Mutating a nanobody against a phage tail tube protein

The target is a phage tail tube protein from Lysinibacillus.

Target sequence: MIFNFKDSVSVVGGIILTGFMDGTPVEAEKNEDTFSQHVGADGAVTYNESADETGTFTFTLKQDSSVLPMLDALLKSKEPFNVSITDSKRKKRVSGLNCHFSKNPTFSRGAEVDAVEYTILAAQYKED

Starting nanobody, numbered sequentially along the chain: EVQLVESGGGLVQPGGSLRLSCAASGFTFLFNVMSWVRQAPGKGLEWIGRIFGGGITEYNPSLESLVTISRDNSKNTLYLQMNSLRAEDTATYYCARDLGFADFSDYFNFDYWGQGTTVTVSS

A model of the two together, with the target as the first chain:
């Protein structure tokens, strides 16, 4: 799911995120399909509902964003945290419980502004 | 073990002021959103407001002019300043650890609650 920064609020571990890159700076996704399909040798179809409730959040910020020091402290703490993204105009919310950063952030050089990308894994991912 | 302990409640006259405190332990206070919630006798819960780790606040619009939420991260303490108190502000006041979701219509957004401190506004 892709969010418009202007219409949404993103909160990571009690930090309101600011200083987003342009383009697609906020992405949220459930990691597994809700159902999977198995086709037997006789052509019979079985659907299984996945028990995997995990999800992934990706936030891309400008390297000069004022929130980076707090995000770095949160990453280094290795403490679990929660994530939420709320689009007030579309009345949609995506949340993650018991989250951790999956890796150190990825830094990239842009044409005018340098970026940093954070990848966060959620143990419980929910879209409302 | 997460613990939240409210204090500062008591009897106050109409028009008075009161500051409530909430001492937090067992978690990293800085990385957590904190809320104040109240419950008047015989009534449902009413969200007062919250404060993010960096100090940004959000308030229930109906109470915004009457309250101020602050935090001292060096003391792991959350505060609620209330002014111009009225009889209808009589309630038990709770601090709660807030999951940080932007929509507060669902009180499932709080995972730990204090025991509460009672404020009585009476002449």
């Amino acid at each position: 799911m892709i969010f418009n920064f202007k219409d949404s609020v993103s909160v990571v571990g009690g930090i309101i995120l600011t200083g987003f890159m342009d383009g697609t700076p906020v992405e949220a996704e459930k990691n597994e399909d809700t159902f999977s399909q198995h086709v037997g040798a006789d052509g019979a179809v079985t659907y299984n509902e996945s028990a995997d409730e995990t999800g992934t959040f990706t936030f891309t910020l400008k390297q000069d964003s004022s929130v980076l020091p707090m995000l770095d402290a949160l990453l280094k703490s290795k403490e679990p945290f929660n994530v939420s993204i709320t689009d007030s105009k579309r009345k949609k919310r995506v949340s993650g419980l018991n989250c951790h950063f999956s890796k150190n952030p990825t830094f990239s050089r842009g044409a005018e502004v340098d970026a940093v990308e954070y990848t966060i894994l959620a143990a419980q991912y929910k879209e409302d | 073990e997460v613990q939240l302990v409210e204090s500062g409640g008591g009897l106050v006259q109409p028009g008075g002021s009161l500051r409530l405190s909430c001492a937090a332990s067992g978690f990293t206070f800085l990385f957590n959103v904190m809320s104040w919630v109240r419950q008047a006798p015989g009534k449902g819960l009413e969200w007062i407001g919250r404060i993010f780790g960096g100090g940004i606040t959000e308030y229930n619009p109906s109470l915004e002019s009457l309250v101020t939420i602050s935090r001292d991260n060096s003391k792991n303490t959350l505060y609620l300043q209330m002014n111009s108190l009225r009889a209808e502000d009589t309630a038990t006041y709770y601090c709660a650890r807030d999951l940080g979701f932007a929509d507060f219509s669902d009180y499932f957004n709080f995972d730990y609650w204090g025991q509460g401190t009672t404020v009585t506004v009476s002449s």

Every structure here, and every gain, loss or tie, is a computational estimate rather than a measurement.

When you put Asn32Tyr in CDR1 and Gly53Lys in CDR2 into the binder, predicted affinity for the target falls. Neither the start nor this bulkier mutant docks reliably, so there are no contacts to explain the loss. The start remains the running best.

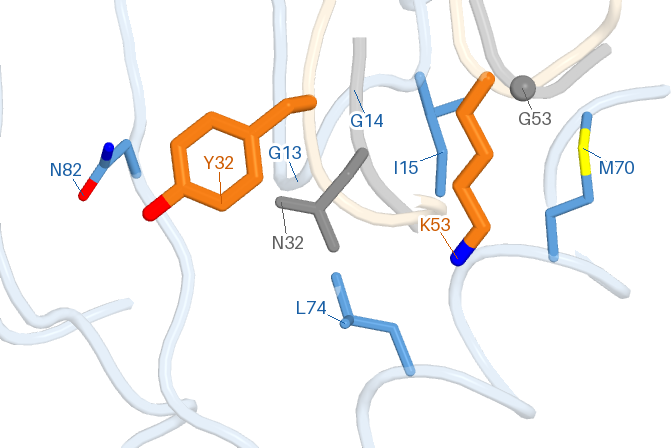
Gly53Lys and Asn32Tyr with target Gly14, Met70 and Asn82, showing old side chains in gray, new ones in orange and target residues in blue. Throughout, dashed lines are the polar contacts of just the one model drawn; the text follows the consensus of the predictions, so the two can differ.

Given Leu30Trp in CDR1, with Leu99Thr and Asn109Tyr in CDR3, the mutant is expected to roughly equal the running best. Its placement is still uncertain, and the mutations are dropped.

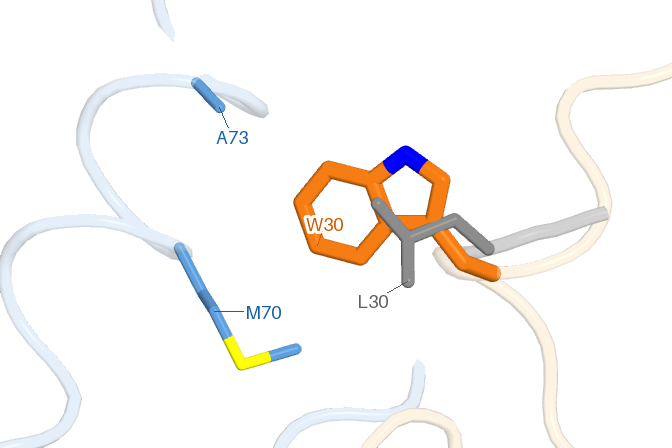
Leu30Trp with target Met70 and Ala73.

For the mutant carrying Leu30Tyr and Phe31Val in CDR1 and Ile56Met in CDR2, predicted affinity is lower. Without a trustworthy complex, we cannot say which change hurts.

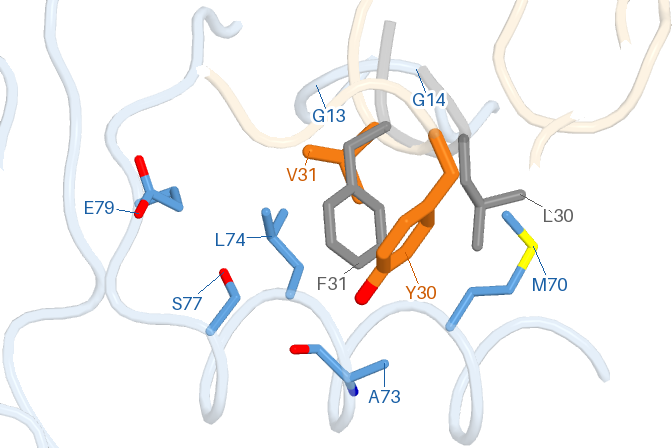
Phe31Val and Leu30Tyr with target Met70, Ala73 and Leu74.

The computed affinity conferred by Phe52Leu, Gly53Gln and Leu99Phe trails that of the running best. CDR2 gives up an aromatic ring and CDR3 gains one, but again no dependable binding mode emerges to interpret.

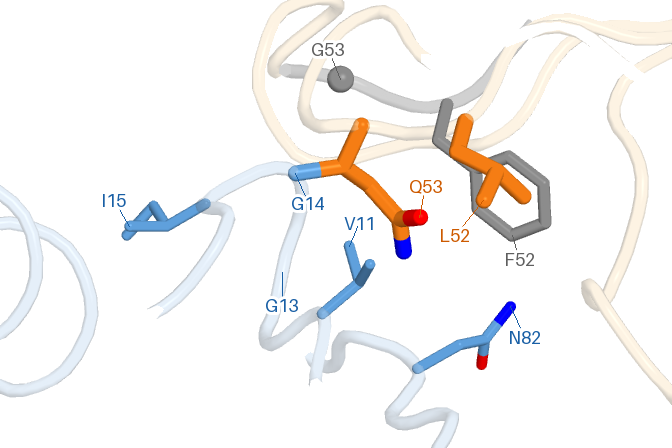
Gly53Gln and Phe52Leu with target Val11, Gly14 and Ile15, the old binder overlaid on the new pose.

When you put Leu99Ile alone into CDR3, predicted affinity rises. The nanobody now settles into a defined position, with the Ile99 backbone hydrogen-bonded to Asn82 on a target strand. Isoleucine branches closer to the backbone than leucine does, so it may favor a loop shape that suits this strand. This mutant becomes the running best.

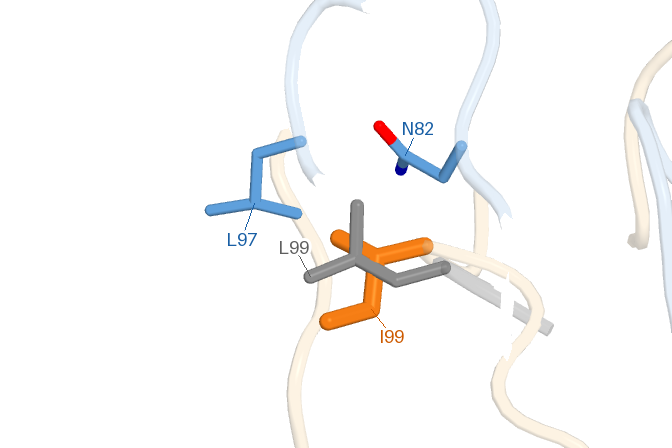
Leu99Ile with target Asn82 and Leu97.

Given Thr28Asn in CDR1, the mutant is expected to bind about as well as the running best. Thr28 hydrogen-bonds to Glu79 in a target loop, whereas asparagine only grazes it. Meanwhile binder Phe31 picks up target Ile15, and binder Asp103 leaves target Thr86. The hydrogen bond seems either modest in value or offset by these shifts. Thr28 stays.

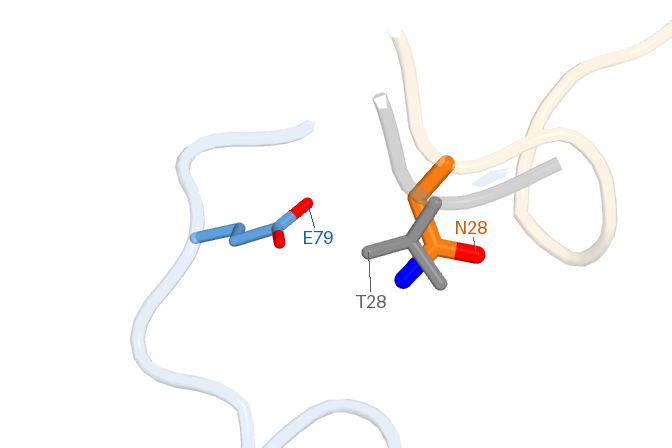
Thr28Asn with target Glu79.

For Phe31Leu with Ile99Gln, predicted affinity is far lower. Phe31 had rested against Ala73 and Leu74 on the target helix, and Ile99 had bonded to target Asn82; now the binder has no reliable placement at all. Losing the ring, making position 99 polar, or both could be responsible.

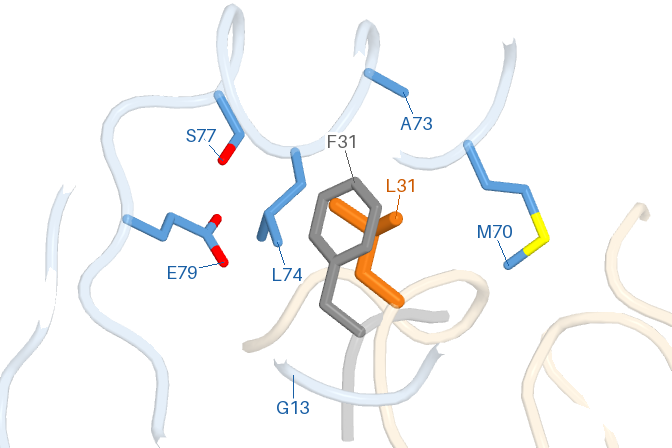
Phe31Leu with target Met70, Ala73 and Leu74.

The modelled affinity conferred by Ala102Tyr and Asp111Glu, both in CDR3, far exceeds that of the running best. Position 102 still lies against target Val9, but its backbone now bonds to target Thr86 and Arg93 in place of Ser84. Binder Asp103 trades its packing against target Thr86 for a hydrogen bond to Ser88. This suggests a loop better seated along the target strands. Neither residue at 111 makes a lasting contact here, though this pair cannot separate the two effects. Both mutations are carried forward.

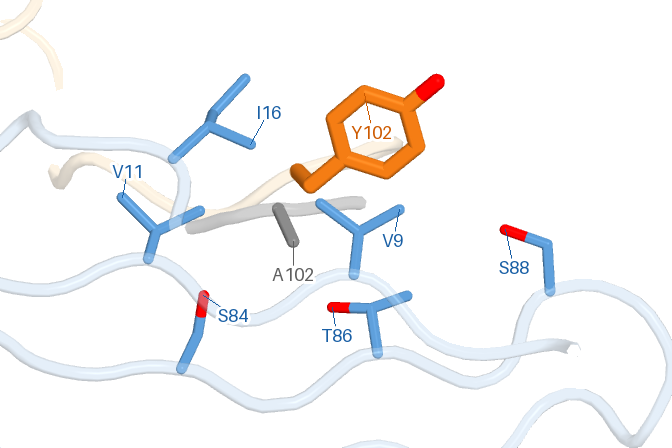
Ala102Tyr with target Val9, Ser84, Thr86 and Ser88.

When you put Leu30Ser and Gly53Ser into the binder, predicted affinity holds. Position 30 loses a marginal contact with target Met70. Ser53 keeps glycine's main-chain bond to target Gly14, nestles against that residue and adds hydrogen bonds to the Gly13 and Gly14 backbone. Binder Phe31 also reaches target Ser77 and Glu79. The added contacts bring no net benefit, and the running best is unchanged.

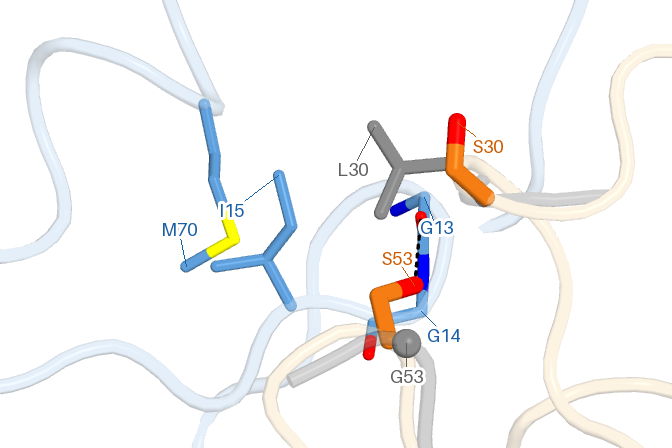
Gly53Ser and Leu30Ser with target Gly13, Gly14 and Met70.

Given Gly53Ser, Gly54Leu and Ile56Glu in CDR2, the mutant is expected to surpass the running best. Ser53 again adds packing and a hydrogen bond at target Gly14, whose exposed backbone suits a small hydroxyl group. Gly54 had only brushed that glycine, whereas Leu54 reaches target Met70, a natural hydrophobic partner. Glu56 lies against target Ile16, as isoleucine did. The leucine is a plausible source of the gain, but no mutant isolates it. All three join the running best.

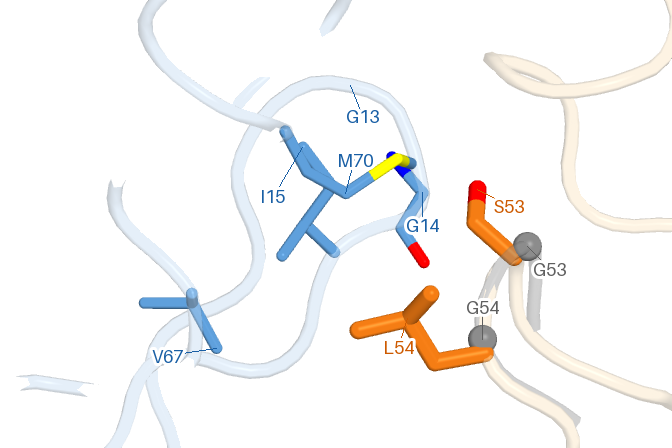
Gly53Ser and Gly54Leu with target Gly14, Val67 and Met70.

For the Tyr102Phe mutant, predicted affinity is lower than for the running best. Phenylalanine keeps the contact with target Val9 and the backbone bond to Thr86, but loses the packing against Thr86 and the backbone bond to Arg93. Backbone bonds from binder Ile99 to target Asn82 and from binder Asp103 to target Arg93 also go, although binder Ser53 gains a bond to target Gly13. Only a hydroxyl has been removed, so it probably helps seat the whole of CDR3.

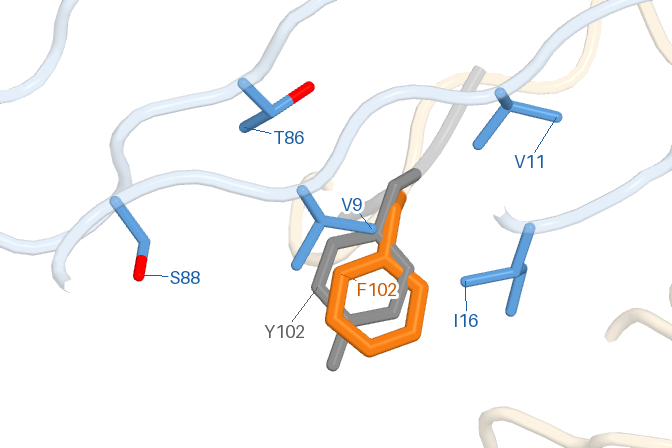
Tyr102Phe with target Val9, Thr86 and Ser88.

The computed affinity conferred by Thr28Ser and Ile99Leu trails that of the running best. Ser28 lets go of target Glu79. Leu99 keeps the backbone bond to target Asn82 but misses target Leu97, which Ile99 touches in the running best. Binder Tyr102 and Asp103 lose their bonds to target Arg93, and Asp103 its bond to target Ser88. Since losing the Glu79 bond was tolerated earlier and Leu99Ile helped alone, the reversion at 99 is the likelier cause.

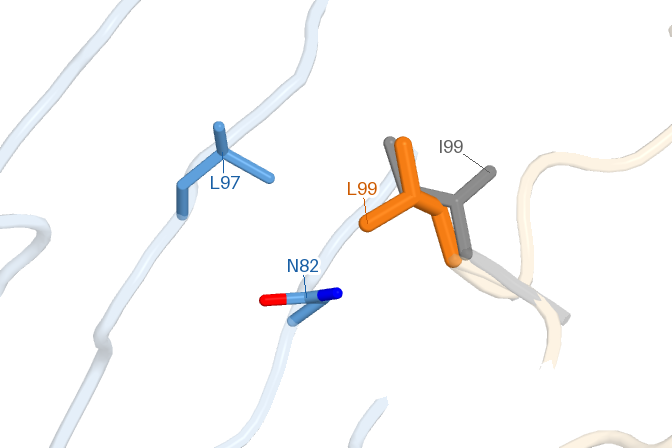
Ile99Leu with target Asn82 and Leu97.

When you put Leu30Ile and Glu111Asp into the binder, predicted affinity falls. Either side chain at 30 contacts target Met70. Glu111, however, hydrogen-bonds to target Asn82 in the running best, and the shorter aspartate apparently cannot reach. The binder shifts: its Phe101 and Tyr102 meet target Val11, while its Ile99 loses target Asn82 and Leu97 and its Val33 loses target Gly14. Even conservative substitutions can move an interface.

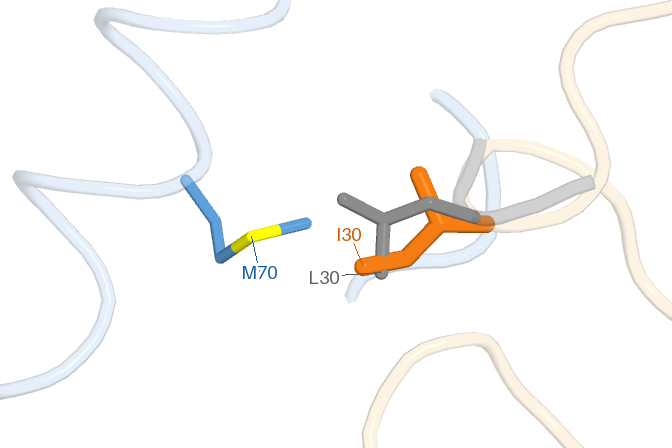
Leu30Ile with target Met70.

Given Gly100Val, Tyr102Ala and Glu111Asp, the mutant is expected to fall short of the running best. Gly100 skims target Val11 and Ser84, and valine merely skims Arg93 instead. Ala102 touches target Arg93 but gives up tyrosine's backbone bonds and its packing against Val9 and Thr86. Asp111 again loses target Asn82, binder Ile99 again loses its contacts, and binder Phe101 parts from target Arg93. CDR3 appears to loosen broadly.

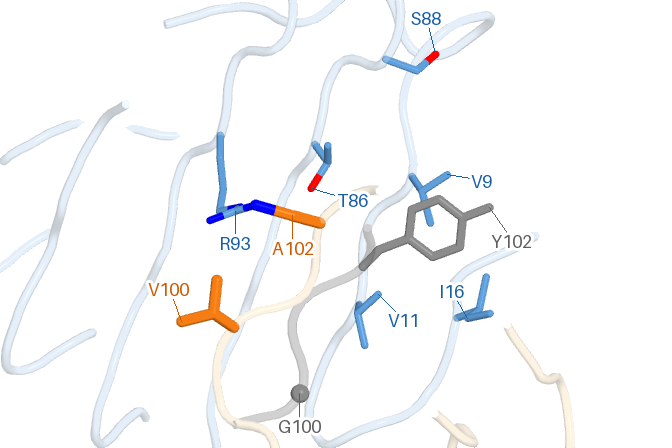
Tyr102Ala and Gly100Val with target Val9, Val11, Thr86 and Arg93.

For Gly100Val, Tyr102Leu and Glu111Asp together, predicted affinity is far lower. Val100 gains a backbone bond to target Ser84, but Leu102 retains only the packing against target Thr86. Binder positions 99 and 111 lose their contacts as before, and Asp103 loses target Ser88. This differs from the preceding mutant only at 102, so in this setting leucine seems a poorer fit than alanine; hydrophobic bulk alone does not replace tyrosine.

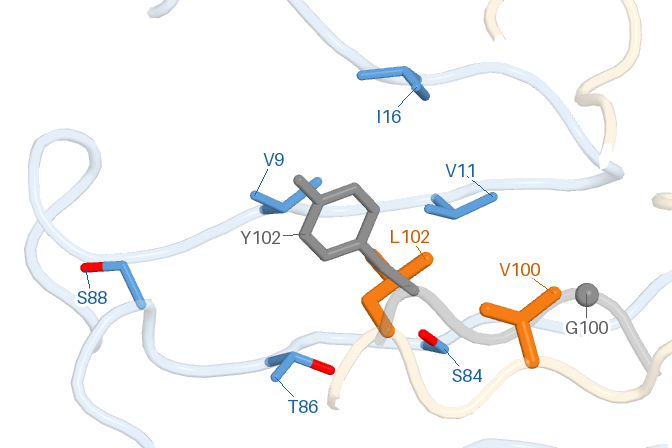
Tyr102Leu and Gly100Val with target Val9, Ser84 and Thr86.

The modelled affinity conferred by Ser53Tyr, Leu54Met and Tyr102Ser trails that of the running best. Tyr53 spreads onto target Ile15 and Met70 but lacks serine's side-chain bond to Gly14, while Met54 keeps leucine's contact with Met70. Ser102 loses the packing against target Thr86 and the backbone bond to Arg93. Elsewhere, gains that include a salt bridge from binder Asp103 to target Arg93 come with lost contacts at binder Leu30, Val33 and Ile99. The result fits a preference for tyrosine at 102, though CDR2 may share the blame.

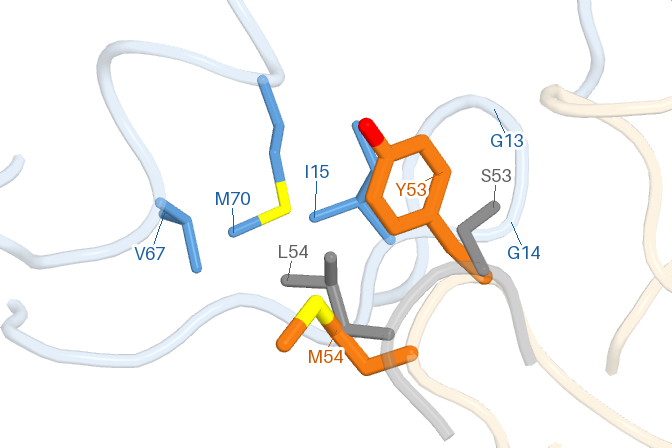
Ser53Tyr and Leu54Met with target Gly14, Ile15 and Met70.

When you put Phe101Tyr into CDR3, predicted affinity falls sharply. Phenylalanine lies across target Ser84, Arg93, Ser95 and Leu97. Tyrosine leaves the latter two, touches target Thr86 and hydrogen-bonds to Arg93, while binder Asp103 loses its bonds to target Ser88 and Arg93. Accommodating the hydroxyl probably pulls the ring out of its seat, at a cost the new bond cannot repay.

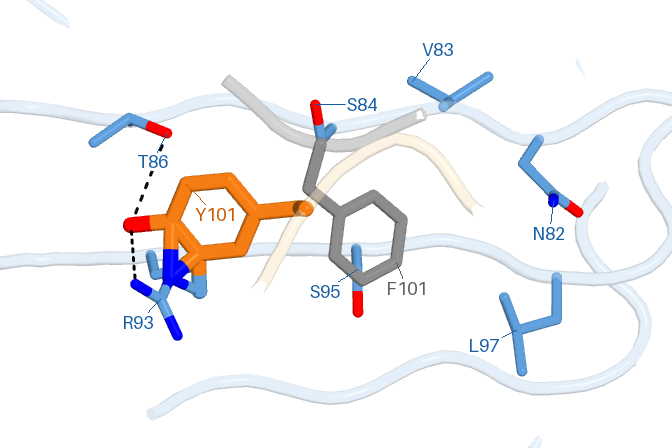
Phe101Tyr with target Ser84, Thr86, Arg93, Ser95 and Leu97.

The best design overall carries Gly53Ser, Gly54Leu, Ile56Glu, Leu99Ile, Ala102Tyr and Asp111Glu. It is predicted to bind far better than the start, with a confidently modelled interface.

Final sequence: EVQLVESGGGLVQPGGSLRLSCAASGFTFLFNVMSWVRQAPGKGLEWIGRIFSLGETEYNPSLESLVTISRDNSKNTLYLQMNSLRAEDTATYYCARDIGFYDFSDYFNFEYWGQGTTVTVSS

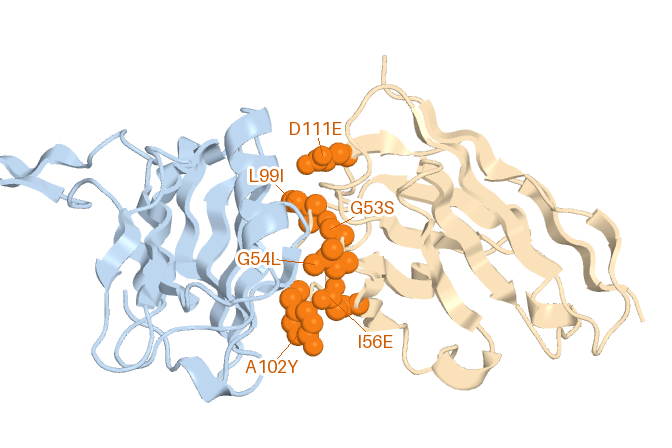
The whole final complex, with the target pale blue, the binder pale orange and side chains that differ from the start as orange spheres.

The predictions favor a binder whose CDR3 lies along the target strands, held by backbone hydrogen bonds and closely fitted side chains. That means isoleucine at 99 by target Asn82 and Leu97, phenylalanine at 101 across Ser84, Arg93, Ser95 and Leu97, and tyrosine at 102 against Val9 and Thr86. Binder Asp103 supplies bonds to target Ser88 and Arg93, and position 111 appears to need glutamate's length to reach target Asn82.

Around that core, the favored design sets hydrophobic Leu30, Phe31 and Leu54 against the target helix around Met70, Phe52 against target Val11 and Ile16, and a small serine at 53 against the target's Gly14 loop, although none of these is tested alone. The predictions argue against adding a hydroxyl at 101 or removing one at 102 and, less directly, against replacing Ile99 or shortening Glu111. An extra hydrogen bond is unlikely to help if it unseats CDR3.